The starting design is a 64-residue minibinder aimed at pdtaR, a putative transcriptional regulatory protein from Clostridia.

Target sequence: MNQIMIIAGKETEKENLVGLLDCYSDSQILYASNSKQAKEIIASASPALIIINAPLPSESAQDLAIFMTQRTDAAVVVLLPESYRNIKEYSGEDYGILTLYKPFKRSEFDRTVKFAMAFESRIAKIQEKNKKLQKQLSEVRTVHRAKCLLIQHLQMTESQAHRYIEKHAMDCRKSKLEVANSILQTYHET

Starting design: MSKEEKVKELMEELKELTKDENGGIFEVKGFDGDEWIFFMSPDNKEAFKVFLELLELNGIEYKQ

Co-folded model of the target and the binder:
Amino acid sequence: MNQIMIIAGKETEKENLVGLLDCYSDSQILYASNSKQAKEIIASASPALIIINAPLPSESAQDLAIFMTQRTDAAVVVLLPESYRNIKEYSGEDYGILTLYKPFKRSEFDRTVKFAMAFESRIAKIQEKNKKLQKQLSEVRTVHRAKCLLIQHLQMTESQAHRYIEKHAMDCRKSKLEVANSILQTYHET
Amino acid sequence: MSKEEKVKELMEELKELTKDENGGIFEVKGFDGDEWIFFMSPDNKEAFKVFLELLELNGIEYKQ
């Protein structure tokens, strides 16, 4: 289940934008009327997509969009007034923010949202892979520490410690990590 | 003038009348055949008149 946050000065603006998102009816819509509410929401929720309907009353939609790219993994789309088109400060290009200028084509909006959701999905897969790699690295480090303890306390060579862990993992039908953790517990290390 | 030229003229007028608005969403068929999304305050009567003229040119009946 994906969460889509809409940031707009009035709730009627949110309701109108929800009408454009019919193909995402399975998504939960989160609404914020200002930057303070939006920041509170991301403290406890992880929207896949954030849509900001600019201008926001008395605040910079651009600054909020940048903040969201830096503090969340969400794809960020900003709907800007046409008068902003030639003002570089309002472009989010350097931060990966997707921008639409009002008025816009329905096909352009649909394509932008589709791309935003696909991009977020690809980022999520990369982060999952990163987490998996970090776990594998931690496991390698744990096995290494166990080898060091076997060398230190049992006077093994590195080669002997390596084979000991492999053989016990195979014989006991356990992972090398499980064997390593038993060795760490034996010598009271974590 | 041609229908296409009139639609284009009215689209540009509607763009100017609504250029910084965040009101309701209105879909308008442009001279290029694409659906355009305009943001328009319900109180913007000038823009609403142009919107109604665009609907009529595109053969869409409207009732207030």

The binder's second strand lies along the target's P103 to R106, with backbone hydrogen bonds from binder E35 and I37. Its first strand sets I25 against the target's helical N16, L17 and L20, while its E27, D32 and D34 form salt bridges with the target's K105 and R106. All structures and shifts in binding here are computed predictions, not experimental observations.

The first mutant, N22->S with G24->I, is predicted to bind less well than the start. In the binder's loop, serine trades hydrogen bonds with the target's P55 and K102 for ones with E13 and N53. The isoleucine only grazes the target's N16, as glycine did, apparently adding bulk for little return.

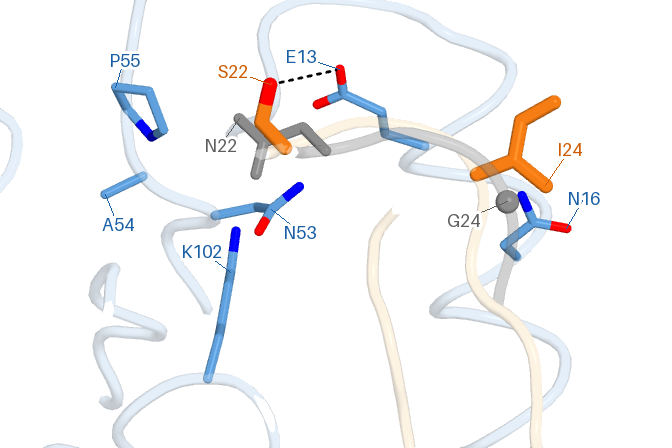
N22->S and G24->I near target E13, N16, N53, P55 and K102, with old side chains gray, new ones orange and target residues blue. In every panel, a dashed line is a polar contact in that particular model; a bond that most other predictions lack is treated as absent in the text.

With D32->S and F38->V, the design is a weaker predicted binder. Serine gives up the salt bridge to the target's K105, and valine hardly reaches the target's P103, where the phenylalanine ring rested. Either loss could be responsible.

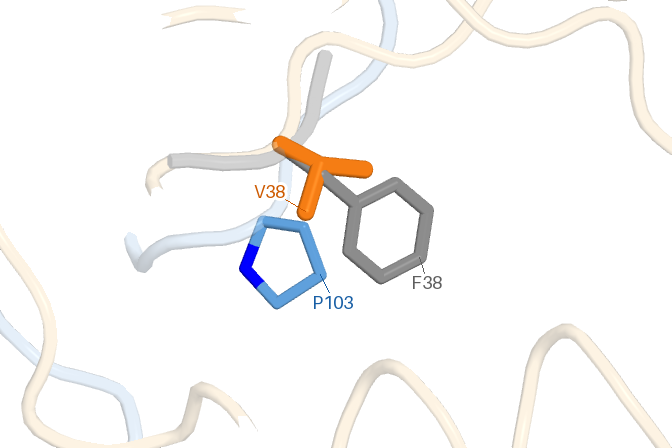
F38->V beside target P103.

For I25->V with F38->L, predicted affinity goes down. The shorter valine keeps the target's N16 but loses L17 and L20, plausibly a loss of hydrophobic burial. Leucine still meets the target's P103, though it may replace a flat ring imperfectly.

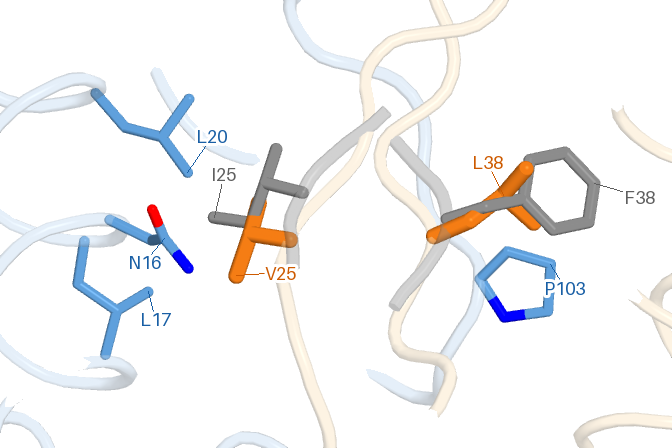
I25->V and F38->L with target N16, L17, L20 and P103.

Next come D34->V and I37->D, and predicted affinity worsens sharply, with no reliable placement of the binder. D34 had paired with the target's K105, and I37 had nestled against its L20, F104 and R106. Putting a charge on that largely greasy patch is probably costly, though both changes are suspect.

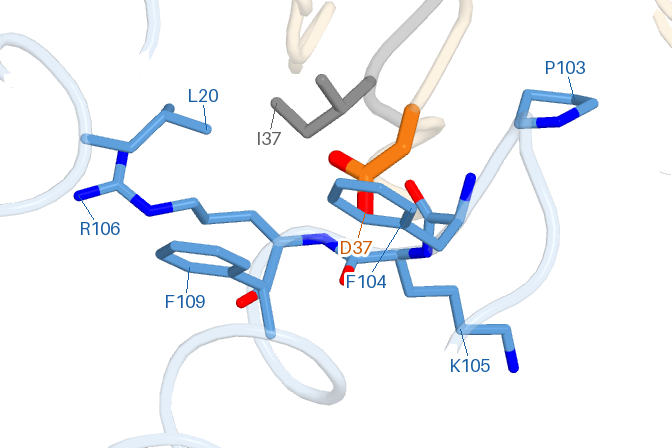
I37->D, overlaid on the earlier design's pose, near target L20, F104 and R106.

Changing E27->L and D34->K leaves the predicted hold looser. Leucine cannot keep the salt bridge to the target's R106, lysine brings a like charge beside its K105, and the bridge from binder D32 also disappears. This basic stretch seems to disfavor a more positive partner.

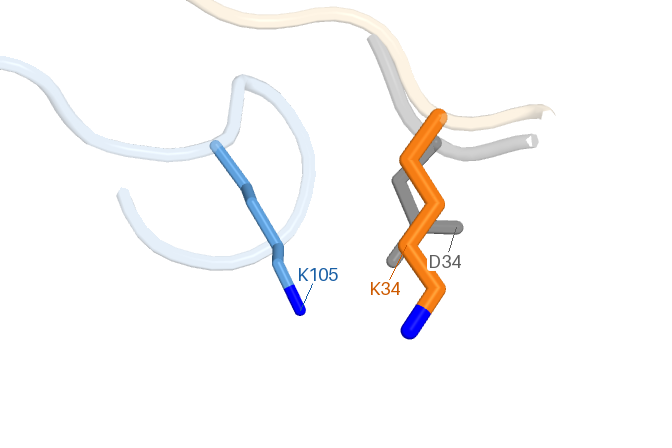
D34->K beside target K105.

According to the model, K15->L with I25->P probably lowers affinity. Leucine, on the binder's first helix, keeps lysine's contact with the target's P103. Proline retains the target's N16 and L20 but misses L17, which may matter. The start remains the best design so far.

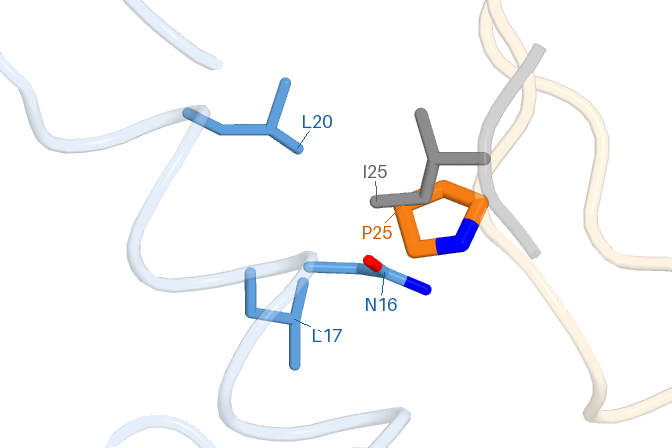
I25->P with target N16, L17 and L20.

With L14->F and N22->S, predicted binding improves, and both changes carry forward. Serine hydrogen-bonds to the target's E13 and, through backbone, K102. Binder F39 shifts from the target's L17 to L79, and binder E35 settles against R106, while binder D20 and D32 lose their polar links. Neither residue at helical position 14 makes steady target contact, so any effect there is presumably indirect.

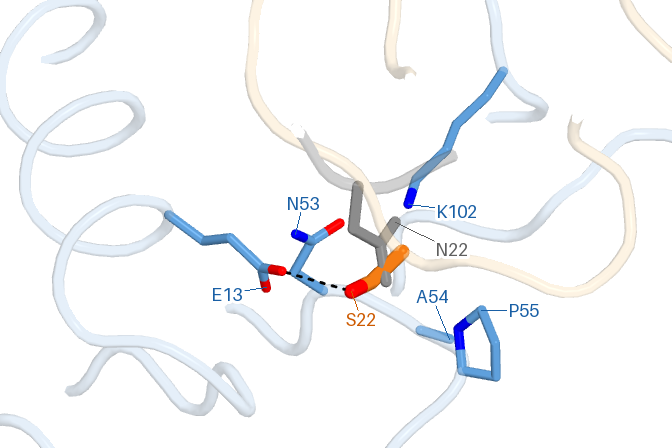
N22->S near target E13, N53, P55 and K102.

As a variant of the best design so far, G24->I alone is a stronger predicted binder, and is kept. Where glycine skimmed the target's N16, isoleucine now lies across T12, E13 and N16, probably covering more of that helix. Binder G23 also gains a backbone hydrogen bond to the target's N53. This design differs from the first mutant only by F14, which suggests that position 14 helps the strand seat itself.

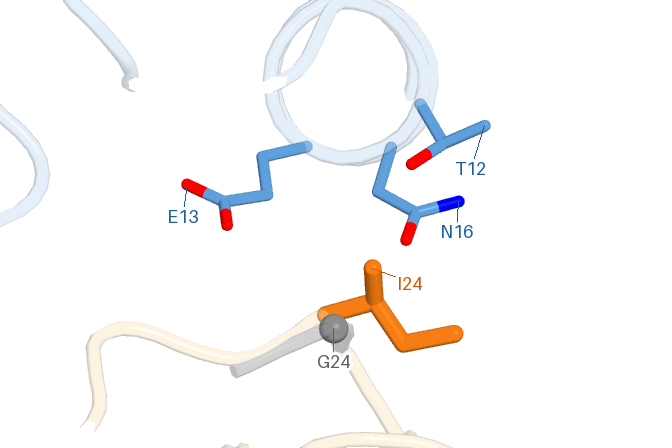
G24->I with target T12, E13 and N16.

For I37->E with F39->Y, predicted affinity falls steeply, and the model cannot place the binder with confidence. Again an acid replaces the isoleucine facing the target's L20 and F104. Tyrosine also adds a hydroxyl where F39 fitted among the target's N53, L79, K102 and F104, so the two effects cannot be separated.

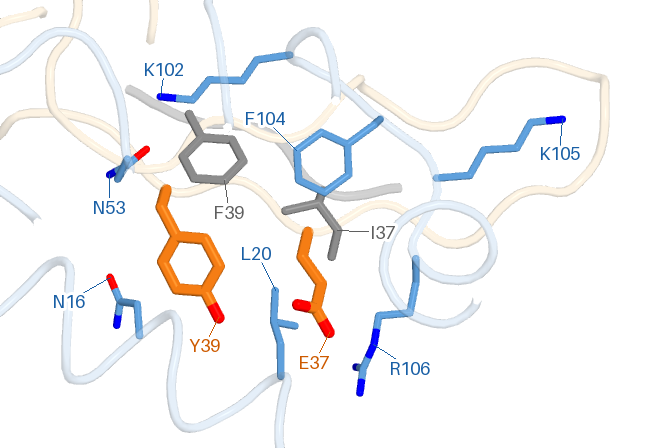
I37->E and F39->Y, overlaid on the earlier design's pose, near target L20, N53, K102 and F104.

Next are K15->L and D34->E, and predicted affinity rises, making this the best design so far. Lysine had touched the target's E82 and P103, whereas leucine meets only E82. Glutamate lies against the target's K105 without aspartate's salt bridge. Binder F39 regains the target's L17 but loses N53, and overall the contacts do not clearly explain the gain.

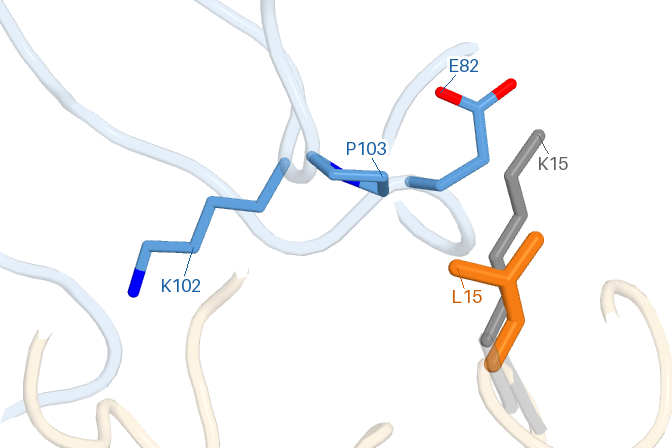
K15->L near target E82, K102 and P103.

Making I25->P and F31->P leaves the predicted hold about as it was, and neither is kept. Proline 25 loses isoleucine's backbone hydrogen bond to the target's N16, but this time touches N16, L17 and L20 alike. Reaching L17 may be why it fares better than before. Binder position 31 has no lasting target contact either way.

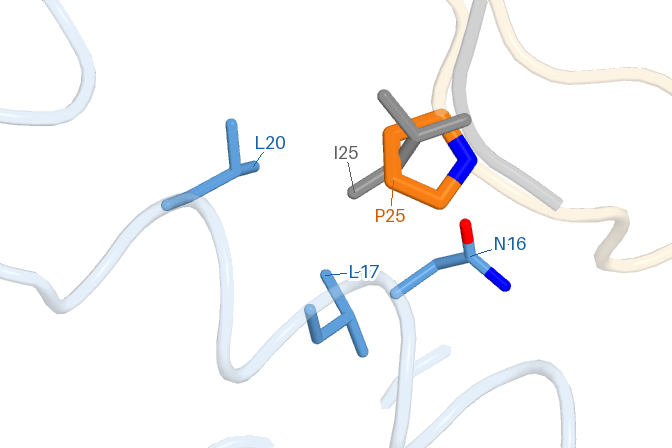
I25->P against target N16, L17 and L20.

In the model, E34->D with F38->T lowers affinity greatly, leaving no trustworthy pose. Aspartate sat comfortably beside the target's K105 in earlier designs, so suspicion falls mainly on threonine, a small, polar substitute for the ring on the target's P103.

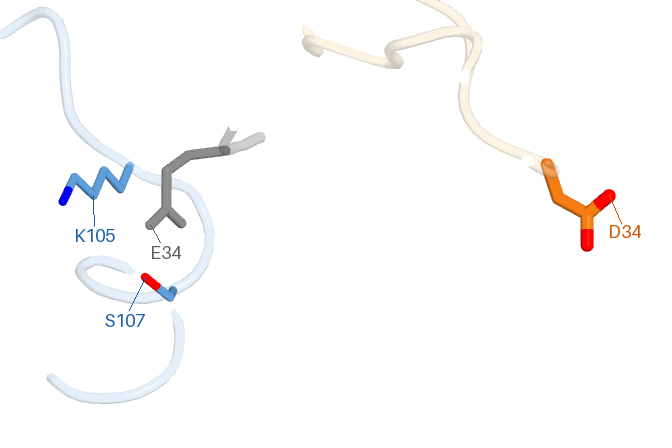
E34->D, overlaid on the earlier design's pose, near target K105 and S107.

With I24->L and E27->K, predicted binding deteriorates badly. Leucine, branched differently from isoleucine, loses the target's T12 and E13 and only brushes N16. Lysine replaces a lightly touching glutamate with a positive charge near the target's R106. New polar links from binder E34 and E35 to the target's S107 and R106 evidently do not compensate.

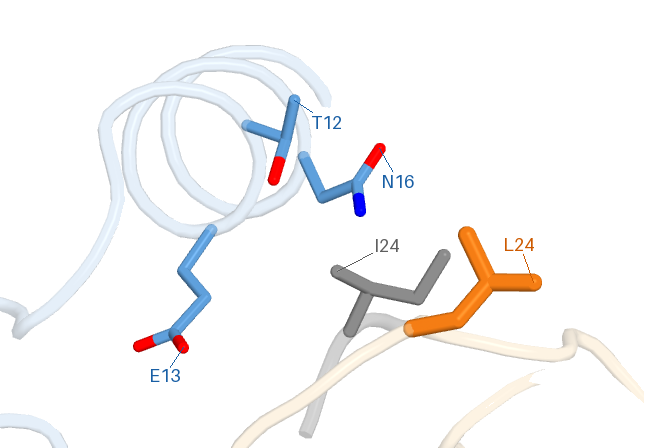
I24->L with target T12, E13 and N16.

The mutant with I25->R and E27->Q is a much weaker predicted binder. Arginine hydrogen-bonds to the backbone of the target's N16 but loses L17, and its charge probably suits this leucine-lined surface poorly. Glutamine skims the target's L20 and R106 as glutamate did, but without a complementary charge.

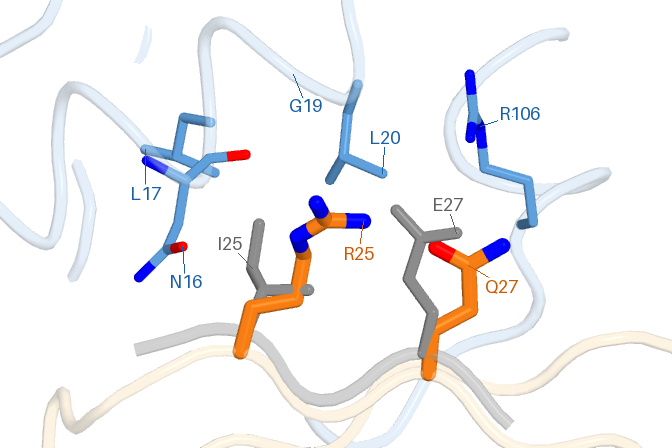
I25->R and E27->Q near target N16, L17, L20 and R106.

For G23->L with E35->A, predicted affinity drops heavily. Leucine reaches the target's T12 and E13, but glycine's backbone bond to N53 goes and the neighboring binder residues rearrange, suggesting a loop with little room for bulk. Alanine keeps the backbone pairing with the target's R106 but loses glutamate's side-chain contact.

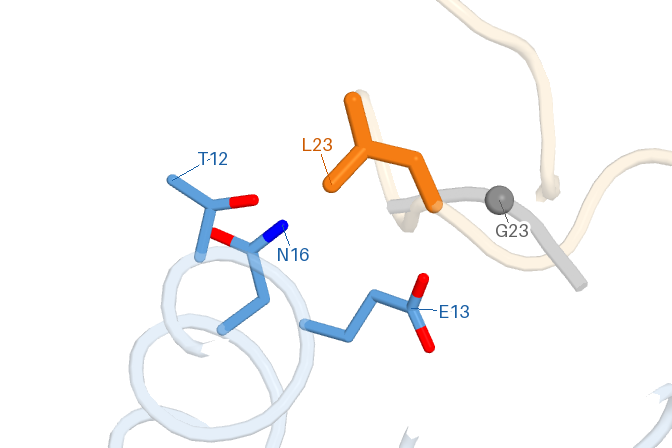
G23->L near target T12, E13 and N16.

The best design overall carries L14->F, K15->L, N22->S, G24->I and D34->E. It is predicted to bind far better than the start, with a confidently modelled interface.

Final design: MSKEEKVKELMEEFLELTKDESGIIFEVKGFDGEEWIFFMSPDNKEAFKVFLELLELNGIEYKQ

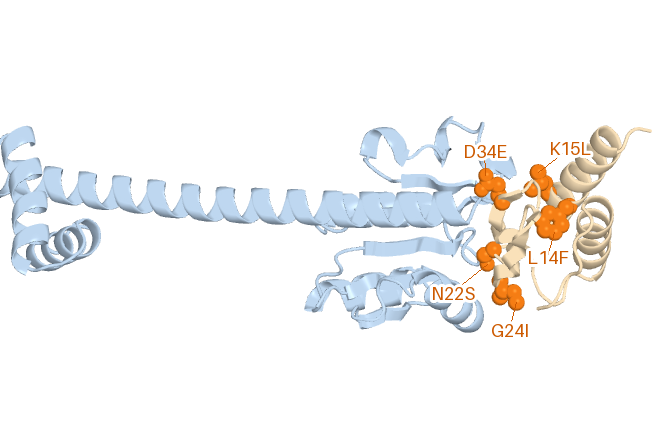
The final complex, target pale blue and binder pale orange, with side chains that differ from the start as orange spheres.

The predictions favor a binder strand that pairs with the backbone of the target's F104 and R106 through positions 37 and 35. Along it, they favor W36 against the target's P103 to K105, hydrophobic I37 against L20 and F104, aromatic F38 on P103, and F39 among L17, L79, K102 and F104. Against the target's helix, they favor isoleucine at binder position 24, in the company of F14, and a nonpolar residue at 25 that reaches both L17 and L20. The preceding loop does best with small S22 and G23.

Near the target's K105 and R106, the predictions favor acids at binder positions 27, 34 and 35, even without persistent salt bridges. They argue against lysine at 27 or 34, charges at 25 or 37, smaller residues at 38 and bulk at 23. Most of these changes come in pairs, so the advice for any single position remains an inference.